Client: My target is a DUF1492 domain-containing protein from Lactiplantibacillus plantarum, possibly just one domain of it: MDEIDFQKNRKYIKQYLPYALQIESLENRLTELNYKIDSISSPIVTGQPGGGEKRELADDLAKKEELKSRIDSLVSESKSIKNDLLNCIDRIGNPIQANVLELRYIDAMNVAQIGDILGYSVRQVIRQCNKGISRIKF

The starting nanobody is: QVQLVETGGGLVQPGGSLRLSCTASGFTLNYRLVTWYRQAPGKQRELVAVILRRGDLTNYTDSVRGRFTISRDNTKNMVYLQMNSLKPEDTAVYYCNVNNLNSWGQGTQVTVSS

A model of the two together, with the target as the first chain:
């Protein structure tokens, strides 16, 4: 495979990454907000929030719904792209390369994280990514 | 909202078995990478087992290979860790996690003692 074809495949497989990264960021913010809401609902002294805590809780609940709505919008907008990439990766006959591509480009993990999970060196993860990219067929 | 729940821990004798469960509320575990970690008192959290999105690839830390089995049931939105031939060194709090989450559940205590 020449360099031009390799770069076209790489650009193709990277299409979902902006969505995956933004969805991950929003999900982490939602998780942090849920912990905050849970801690407010159990004050040590009374069990009922004061006036400032009621206003803060109401703002946090509204923010929670906003985050959920933003996540749902991104998931819906990116569904077709994600499914196309997953189908493309499914046609790669090597299960190591298919799983590495999914971890890298669907789950948005960096190569060090992938190496830790699979028991591979960073160099091996990069090599399997590049081999997988070279196997992409449209 | 995203929340991970671990269950199935307990007190067992050496050589015994336990089956841990991991589920999530607010999203599906189906087609996600799921990892079990454990943390003994005074030690760093360590990877125990991983099951990849397709369920066609698993990995284990060396100390549990052959004794522990990770699996998933997509119809129940659950991931399991079957622990056989348990040893005192397996005593720890066990946590499941989905890739890219920065938060941890409460975990489930496994104690292996005679």
């Amino acid at each position: 495979m020449d360099e031009i074809d390799f770069q076209k495949n790489r650009k193709y497989i990277k299409q979902y990454l902006p969505y995956a990264l933004q969805i991950e960021s929003l999900e982490n913010r939602l998780t942090e907000l849920n912990y905050k809401i849970d801690s407010i609902s159990s004050p040590i002294v009374t069990g009922q929030p004061g006036g400032g805590e009621k206003r803060e809780l109401a703002d946090d609940l509204a923010k929670k719904e906003e985050l959920k709505s933003r996540i749902d919008s991104l998931v819906s907008e990116s569904k077709s792209i994600k499914n196309d990439l997953l189908n493309c990766i499914d046609r790669i006959g090597n299960p190591i390369q298919a799983n590495v591509l999914e971890l890298r480009y669907i789950d948005a993990m960096n190569v060090a994280q992938i190496g830790d999970i699979l028991g591979y060196s960073v160099r091996q993860v990069i090599r399997q990514c590049n081999k997988g990219i070279s196997r992409i067929k449209f | 909202q995203v929340q991970l729940v671990e269950t199935g821990g307990g007190l067992v004798q050496p050589g015994g078995s336990l089956r841990l469960s991991c589920t999530a509320s607010g999203f599906t575990l189906n087609y996600r990478l799921v990892t079990w970690y454990r943390q003994a008192p005074g030690k760093q959290r360590e990877l125990v087992a991983v099951i990849l999105r397709r369920g066609d690839l698993t990995n284990y830390t060396d100390s549990v290979r052959g004794r522990f089995t990770i699996s998933r049931d997509n119809t129940k939105n659950m991931v399991y860790l079957q622990m056989n031939s348990l040893k005192p060194e397996d005593t720890a709090v066990y946590y499941c996690n989905v890739n890219n989450l920065n938060s941890w559940g409460q975990g489930t205590q496994v104690t292996v003692s005679s």

How does it sit?

Consultant: Every structure and effect here is a prediction, with no binding measurements behind it. Numbering is sequential along each chain, not by an antibody scheme.

The nanobody rests on a mostly helical surface. Its Leu33 in CDR1 and Val50 in CDR2 lie against target Ile117. Also in CDR2, Asn59 hydrogen-bonds to that isoleucine's backbone and touches target Leu118, while Arg53 forms salt bridges with target Glu102 and Asp107, and Arg54 with Asp90 and Glu102. CDR3 reaches target Glu24, Asn28, Tyr35 and Met109.

Client: Taking this as the working design, does V50D raise binding in the opening round?

Consultant: It doesn't; predicted binding falls. Val50 gives target Ile117 a nonpolar neighbour, whereas the aspartate variant has no reliable pose. Burying a charge against a hydrocarbon side chain is probably costly.

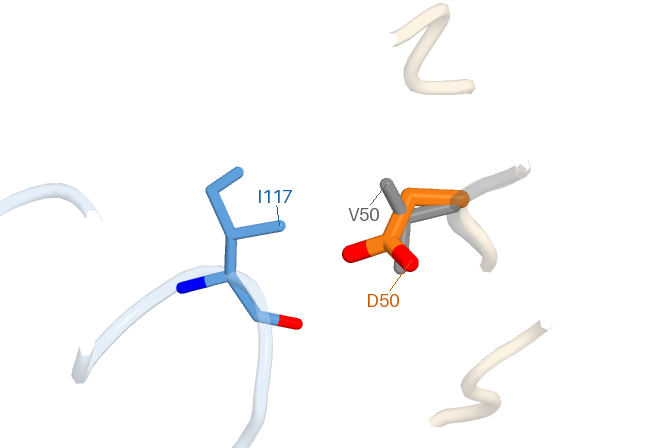
V50D beside target Ile117, overlaid on the earlier pose, with the old side chain gray, the new one orange and target residues blue. In every panel, a dashed line is a polar contact in that particular model; only those that persist from model to model count as bonds in the text.

Client: What's your verdict on V50I with R54W: help, hindrance or neither?

Consultant: A predicted hindrance, and the placement becomes uncertain. Isoleucine adds bulk beside target Ile117, and tryptophan cannot make Arg54's salt bridges. This round alone can't say which replacement is responsible.

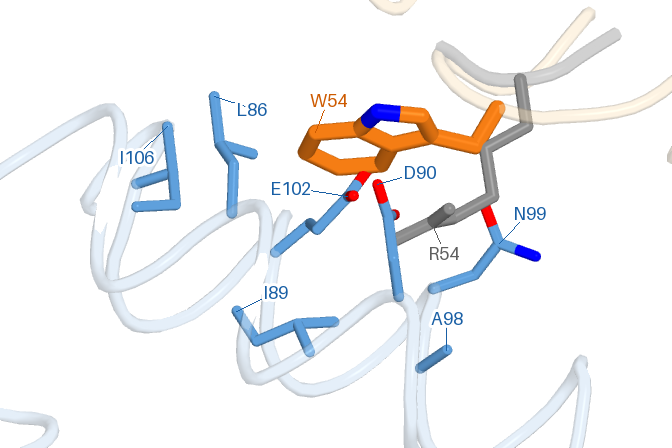
R54W overlaid on the earlier pose, among target residues including Asp90, Asn99 and Glu102.

Client: How does V50F with L57R stack up against the working design?

Consultant: Behind it in the predictions, with no dependable pose. Phenylalanine may crowd target Ile117, and arginine puts a charge where the binder's Leu57, in CDR2, meets target Leu118. Either could disturb this hydrophobic patch.

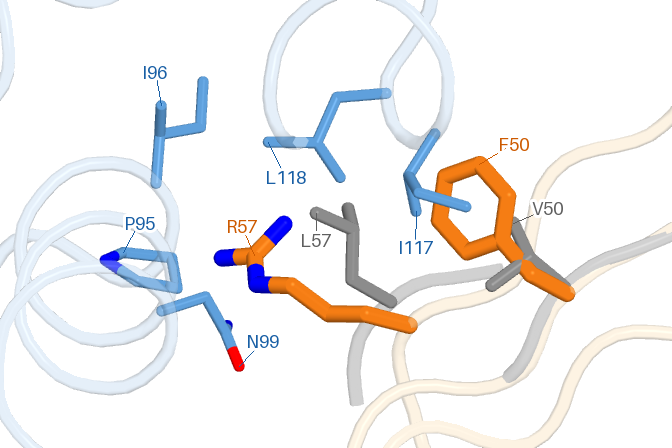
V50F and L57R overlaid on the earlier pose, near target Ile96, Ile117 and Leu118.

Client: Is S103T, in CDR3, worse at binding?

Consultant: No, they're computed to be comparable. Ser103 rests against target Tyr35, while threonine only grazes Tyr35 and Thr31. The backbone hydrogen bonds from binder Asn102 and Trp104 to the target also go, suggesting that this edge contributes little.

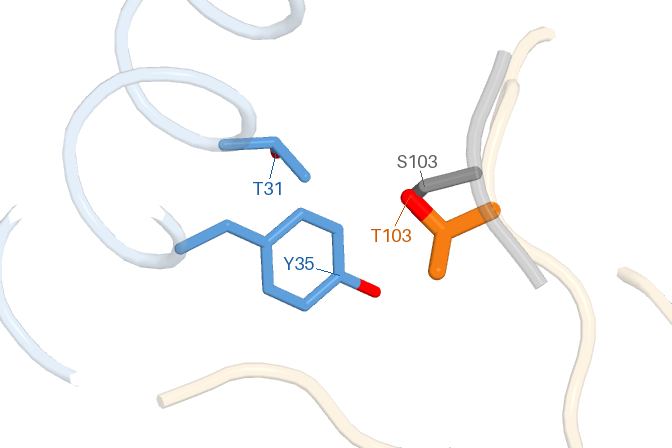
S103T with target Thr31 and Tyr35.

Client: Does S103V raise binding?

Consultant: It doesn't; predicted binding is flat. Valine lacks serine's hydroxyl and keeps no lasting contact with the target, and binder Asn102 lets go of target Asn28. The touch on Tyr35 seems dispensable, and we keep serine.

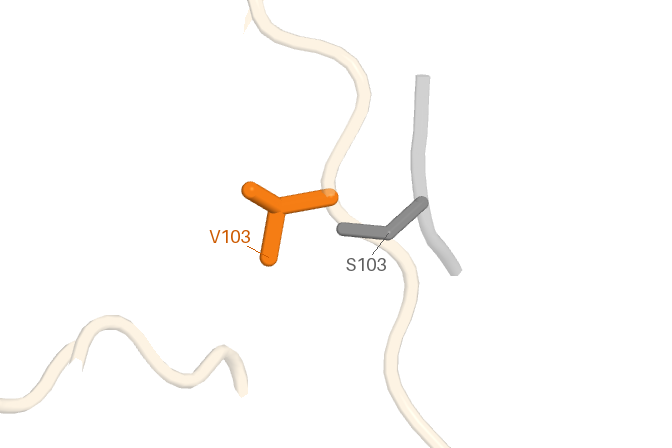
S103V with the old binder overlaid on the new pose and no target residue near enough to show.

Client: Would T35F in the nanobody's CDR1 help or hinder?

Consultant: Neither, really, by prediction. Thr35 has no regular partner on the target, and phenylalanine reaches target Ile117. But binder Leu33 loses that same contact, and some contacts around CDR3 go too. The ring may simply trade one hydrophobic contact for another, and it isn't kept.

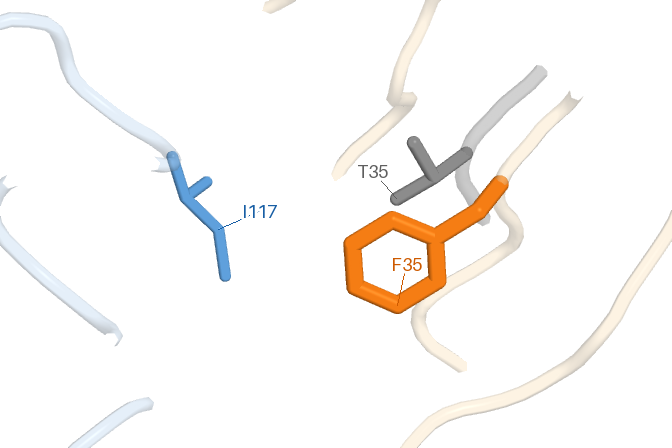
T35F next to target Ile117.

Client: How does N100G compare with the working design?

Consultant: Roughly level in modelled binding. Asn100, in CDR3, touches target Glu24 and hydrogen-bonds to Asn28 and the backbone of Asp107. Glycine, with no side chain, merely brushes Asn28. Those bonds may be worth little because water can satisfy the same groups. The starting sequence remains the working design.

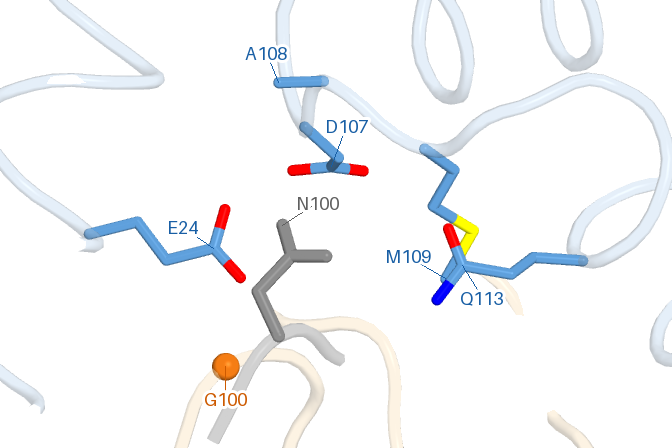
N100G with nearby target residues, including Glu24, Asp107 and Met109.

Client: Is V50I worse on its own?

Consultant: Yes, it's predicted to be worse, with no trustworthy pose. Isoleucine is nonpolar like the valine it replaces and only one carbon larger, so I infer that space beside target Ile117 is tight. This replacement could also account for the earlier setback with R54W, leaving tryptophan's effect unsettled.

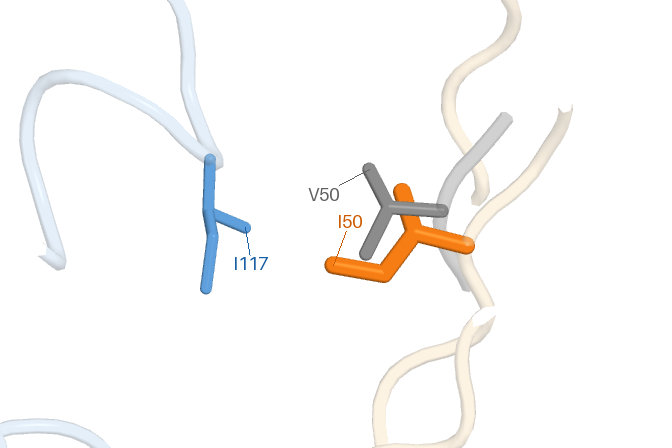
V50I next to target Ile117.

Client: Does V50A raise binding?

Consultant: It does in the model, and it becomes the working design. Alanine scarcely reaches target Ile117, yet binder Leu33 gains a contact with target Met109, and Leu57 with Ile96. Binder Leu52 loses target Leu103, and Trp104 its hydrogen bond to Tyr35. A smaller side chain plausibly lets the surrounding surfaces settle together, which fits the poorer results with aspartate, isoleucine and phenylalanine.

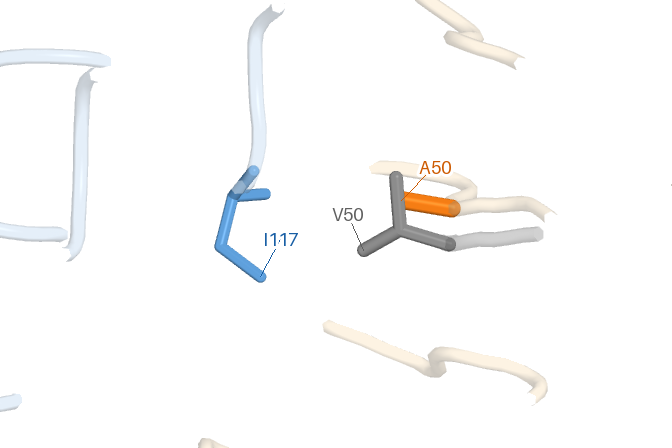
V50A next to target Ile117.

Client: What's your verdict on adding R53P and R54Y?

Consultant: A large predicted help, so both join Ala50 in the working design. Pro53 still lies against target Glu102, though the salt bridges of both arginines are gone. Arg54 touched target Asp90 and Ala98; Tyr54 covers those plus Ile89, Pro95, Asn99 and Glu102. It also hydrogen-bonds to Asp90 and Glu102 and, through its backbone, to Asn99.

An aromatic ring with a hydroxyl seems well suited to a site mixing nonpolar and acidic groups, and proline may stiffen the loop. Since they arrive together, I can't divide the credit.

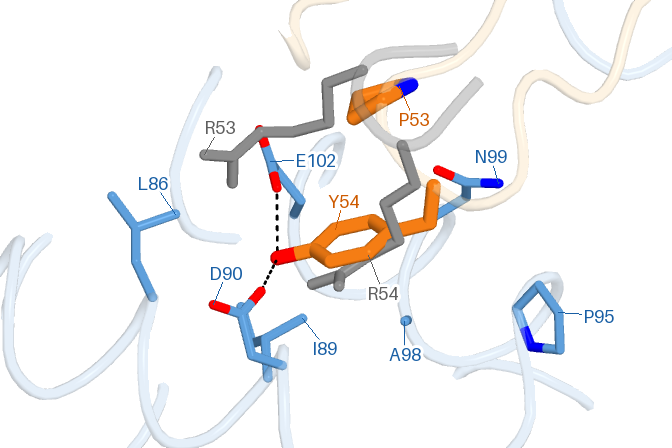
R53P and R54Y with target residues including Ile89, Asp90, Pro95, Asn99 and Glu102.

Client: How does R32K stack up against this working design?

Consultant: About level, as computed, so arginine stays. Neither side chain at this CDR1 position holds a contact with the target, and the positive charge is preserved. Binder Leu57 picks up target Ile96, with no evident benefit.

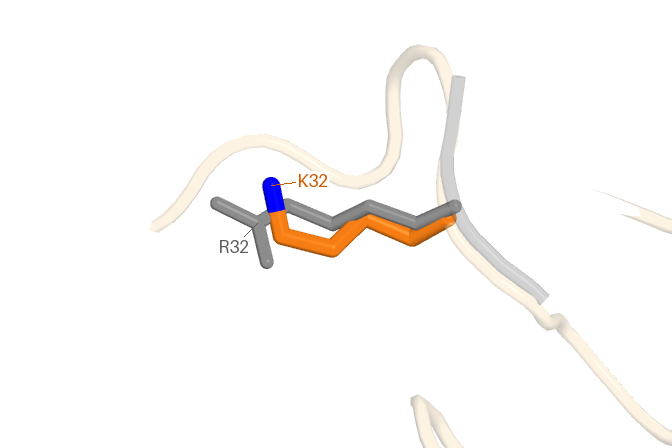
R32K, with no target residue close enough to appear.

Client: Is Y54T worse at binding?

Consultant: Yes, far worse by prediction. Threonine keeps none of tyrosine's contacts, and the nanobody shifts. Binder Leu33 leaves target Met109 and Ile117, and Pro53 leaves Glu102. New contacts, including a salt bridge from binder Arg32 to Glu102, don't compensate. Threonine has a hydroxyl too, so the ring's reach and surface probably anchor this pose.

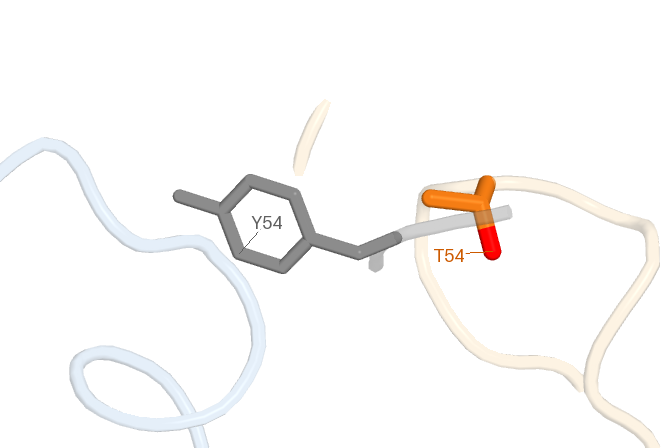
Y54T with the old binder overlaid on the new pose and no target residue within drawing range.

Client: Does Y54W raise binding?

Consultant: It doesn't; expected binding is about unchanged, and tyrosine stays. Tryptophan covers most of the same target residues and retains the hydrogen bonds to Asn99 and Glu102, giving up the Pro95 contact and the bond to Asp90. That suggests a large aromatic surface matters more than that particular bond.

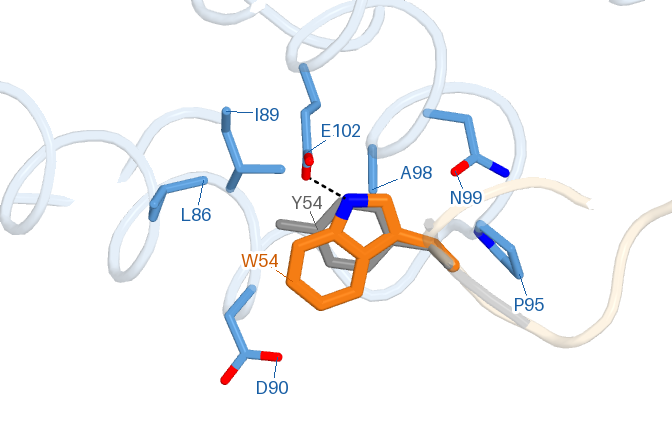
Y54W among target residues including Ile89, Asp90, Ala98, Asn99 and Glu102.

Client: Are Y31W and P53D together a help or a hindrance?

Consultant: A large hindrance in the predictions. Tyr31, in CDR1, only skims target Glu102; in a shifted pose, Trp31 meets Asp90 and forms a backbone hydrogen bond to target Asn99. Asp53 loses proline's contact with Glu102, and binder Tyr54 loses Ile89. Repulsion between Asp53 and Glu102 is plausible, but the bulkier tryptophan could also be displacing CDR2.

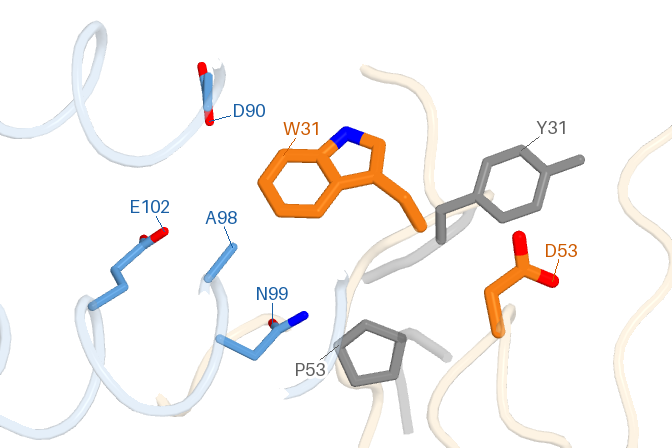
Y31W and P53D with target Asp90, Ala98, Asn99 and Glu102, the old binder overlaid on the new pose.

Client: How does N59D compare with the working design?

Consultant: Far behind in predicted binding, and no convincing pose emerges. Asn59 hydrogen-bonds to the backbone of target Ile117 and lies against Leu118. Aspartate has nearly the same shape but lacks the amide that can donate a hydrogen bond. It probably leaves a negative charge facing a backbone carbonyl, with target Asp116 nearby.

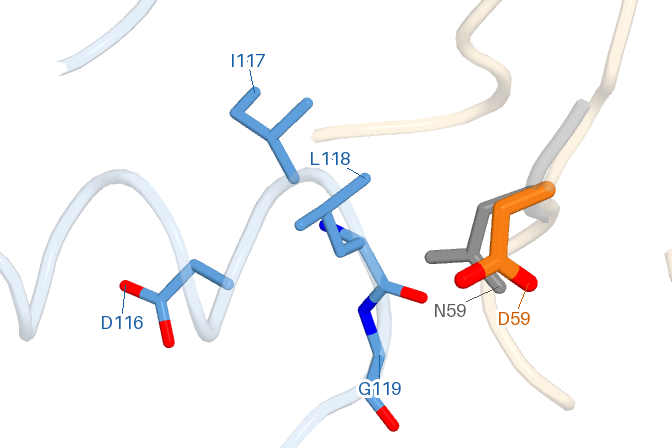
N59D overlaid on the earlier pose, near target Asp116, Ile117, Leu118 and Gly119.

Client: Which design comes out best overall?

Consultant: The one carrying V50A, R53P and R54Y. It is predicted to bind far better than the start, though its modelled interface is only moderately certain. Its sequence is: QVQLVETGGGLVQPGGSLRLSCTASGFTLNYRLVTWYRQAPGKQRELVAAILPYGDLTNYTDSVRGRFTISRDNTKNMVYLQMNSLKPEDTAVYYCNVNNLNSWGQGTQVTVSS

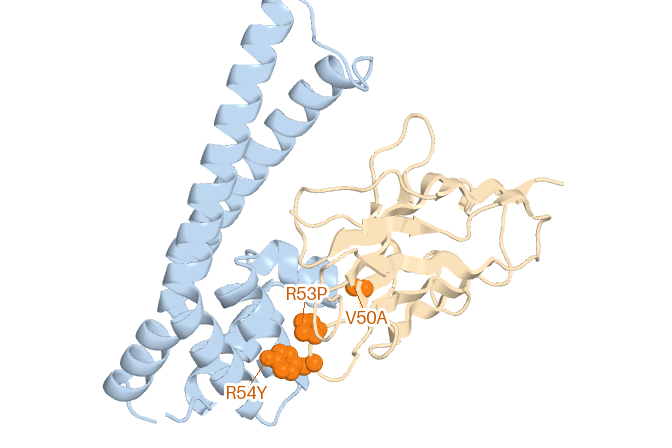
The whole final complex, with the target pale blue, the binder pale orange and the side chains changed from the start as orange spheres.

Client: So what does this target want from a binder?

Consultant: The predictions favor a grip led by CDR2 on two patches. One, around target Ile89, Asp90, Pro95, Ala98, Asn99 and Glu102, takes a large aromatic residue with hydrogen-bonding ability at binder position 54, either tyrosine or tryptophan, alongside proline at 53. The other, around target Met109, Ile117 and Leu118, takes the binder's nonpolar Leu33, Leu47 and Leu52, with a small alanine at 50 and the amide of Asn59 bonding to the target backbone.

They disfavor added bulk or a negative charge at 50, a short side chain like threonine at 54, and aspartate at 59. Aspartate at 53 is suspect, though it appears only together with Y31W. The replacements tried at binder positions 32, 35, 100 and 103 make little predicted difference.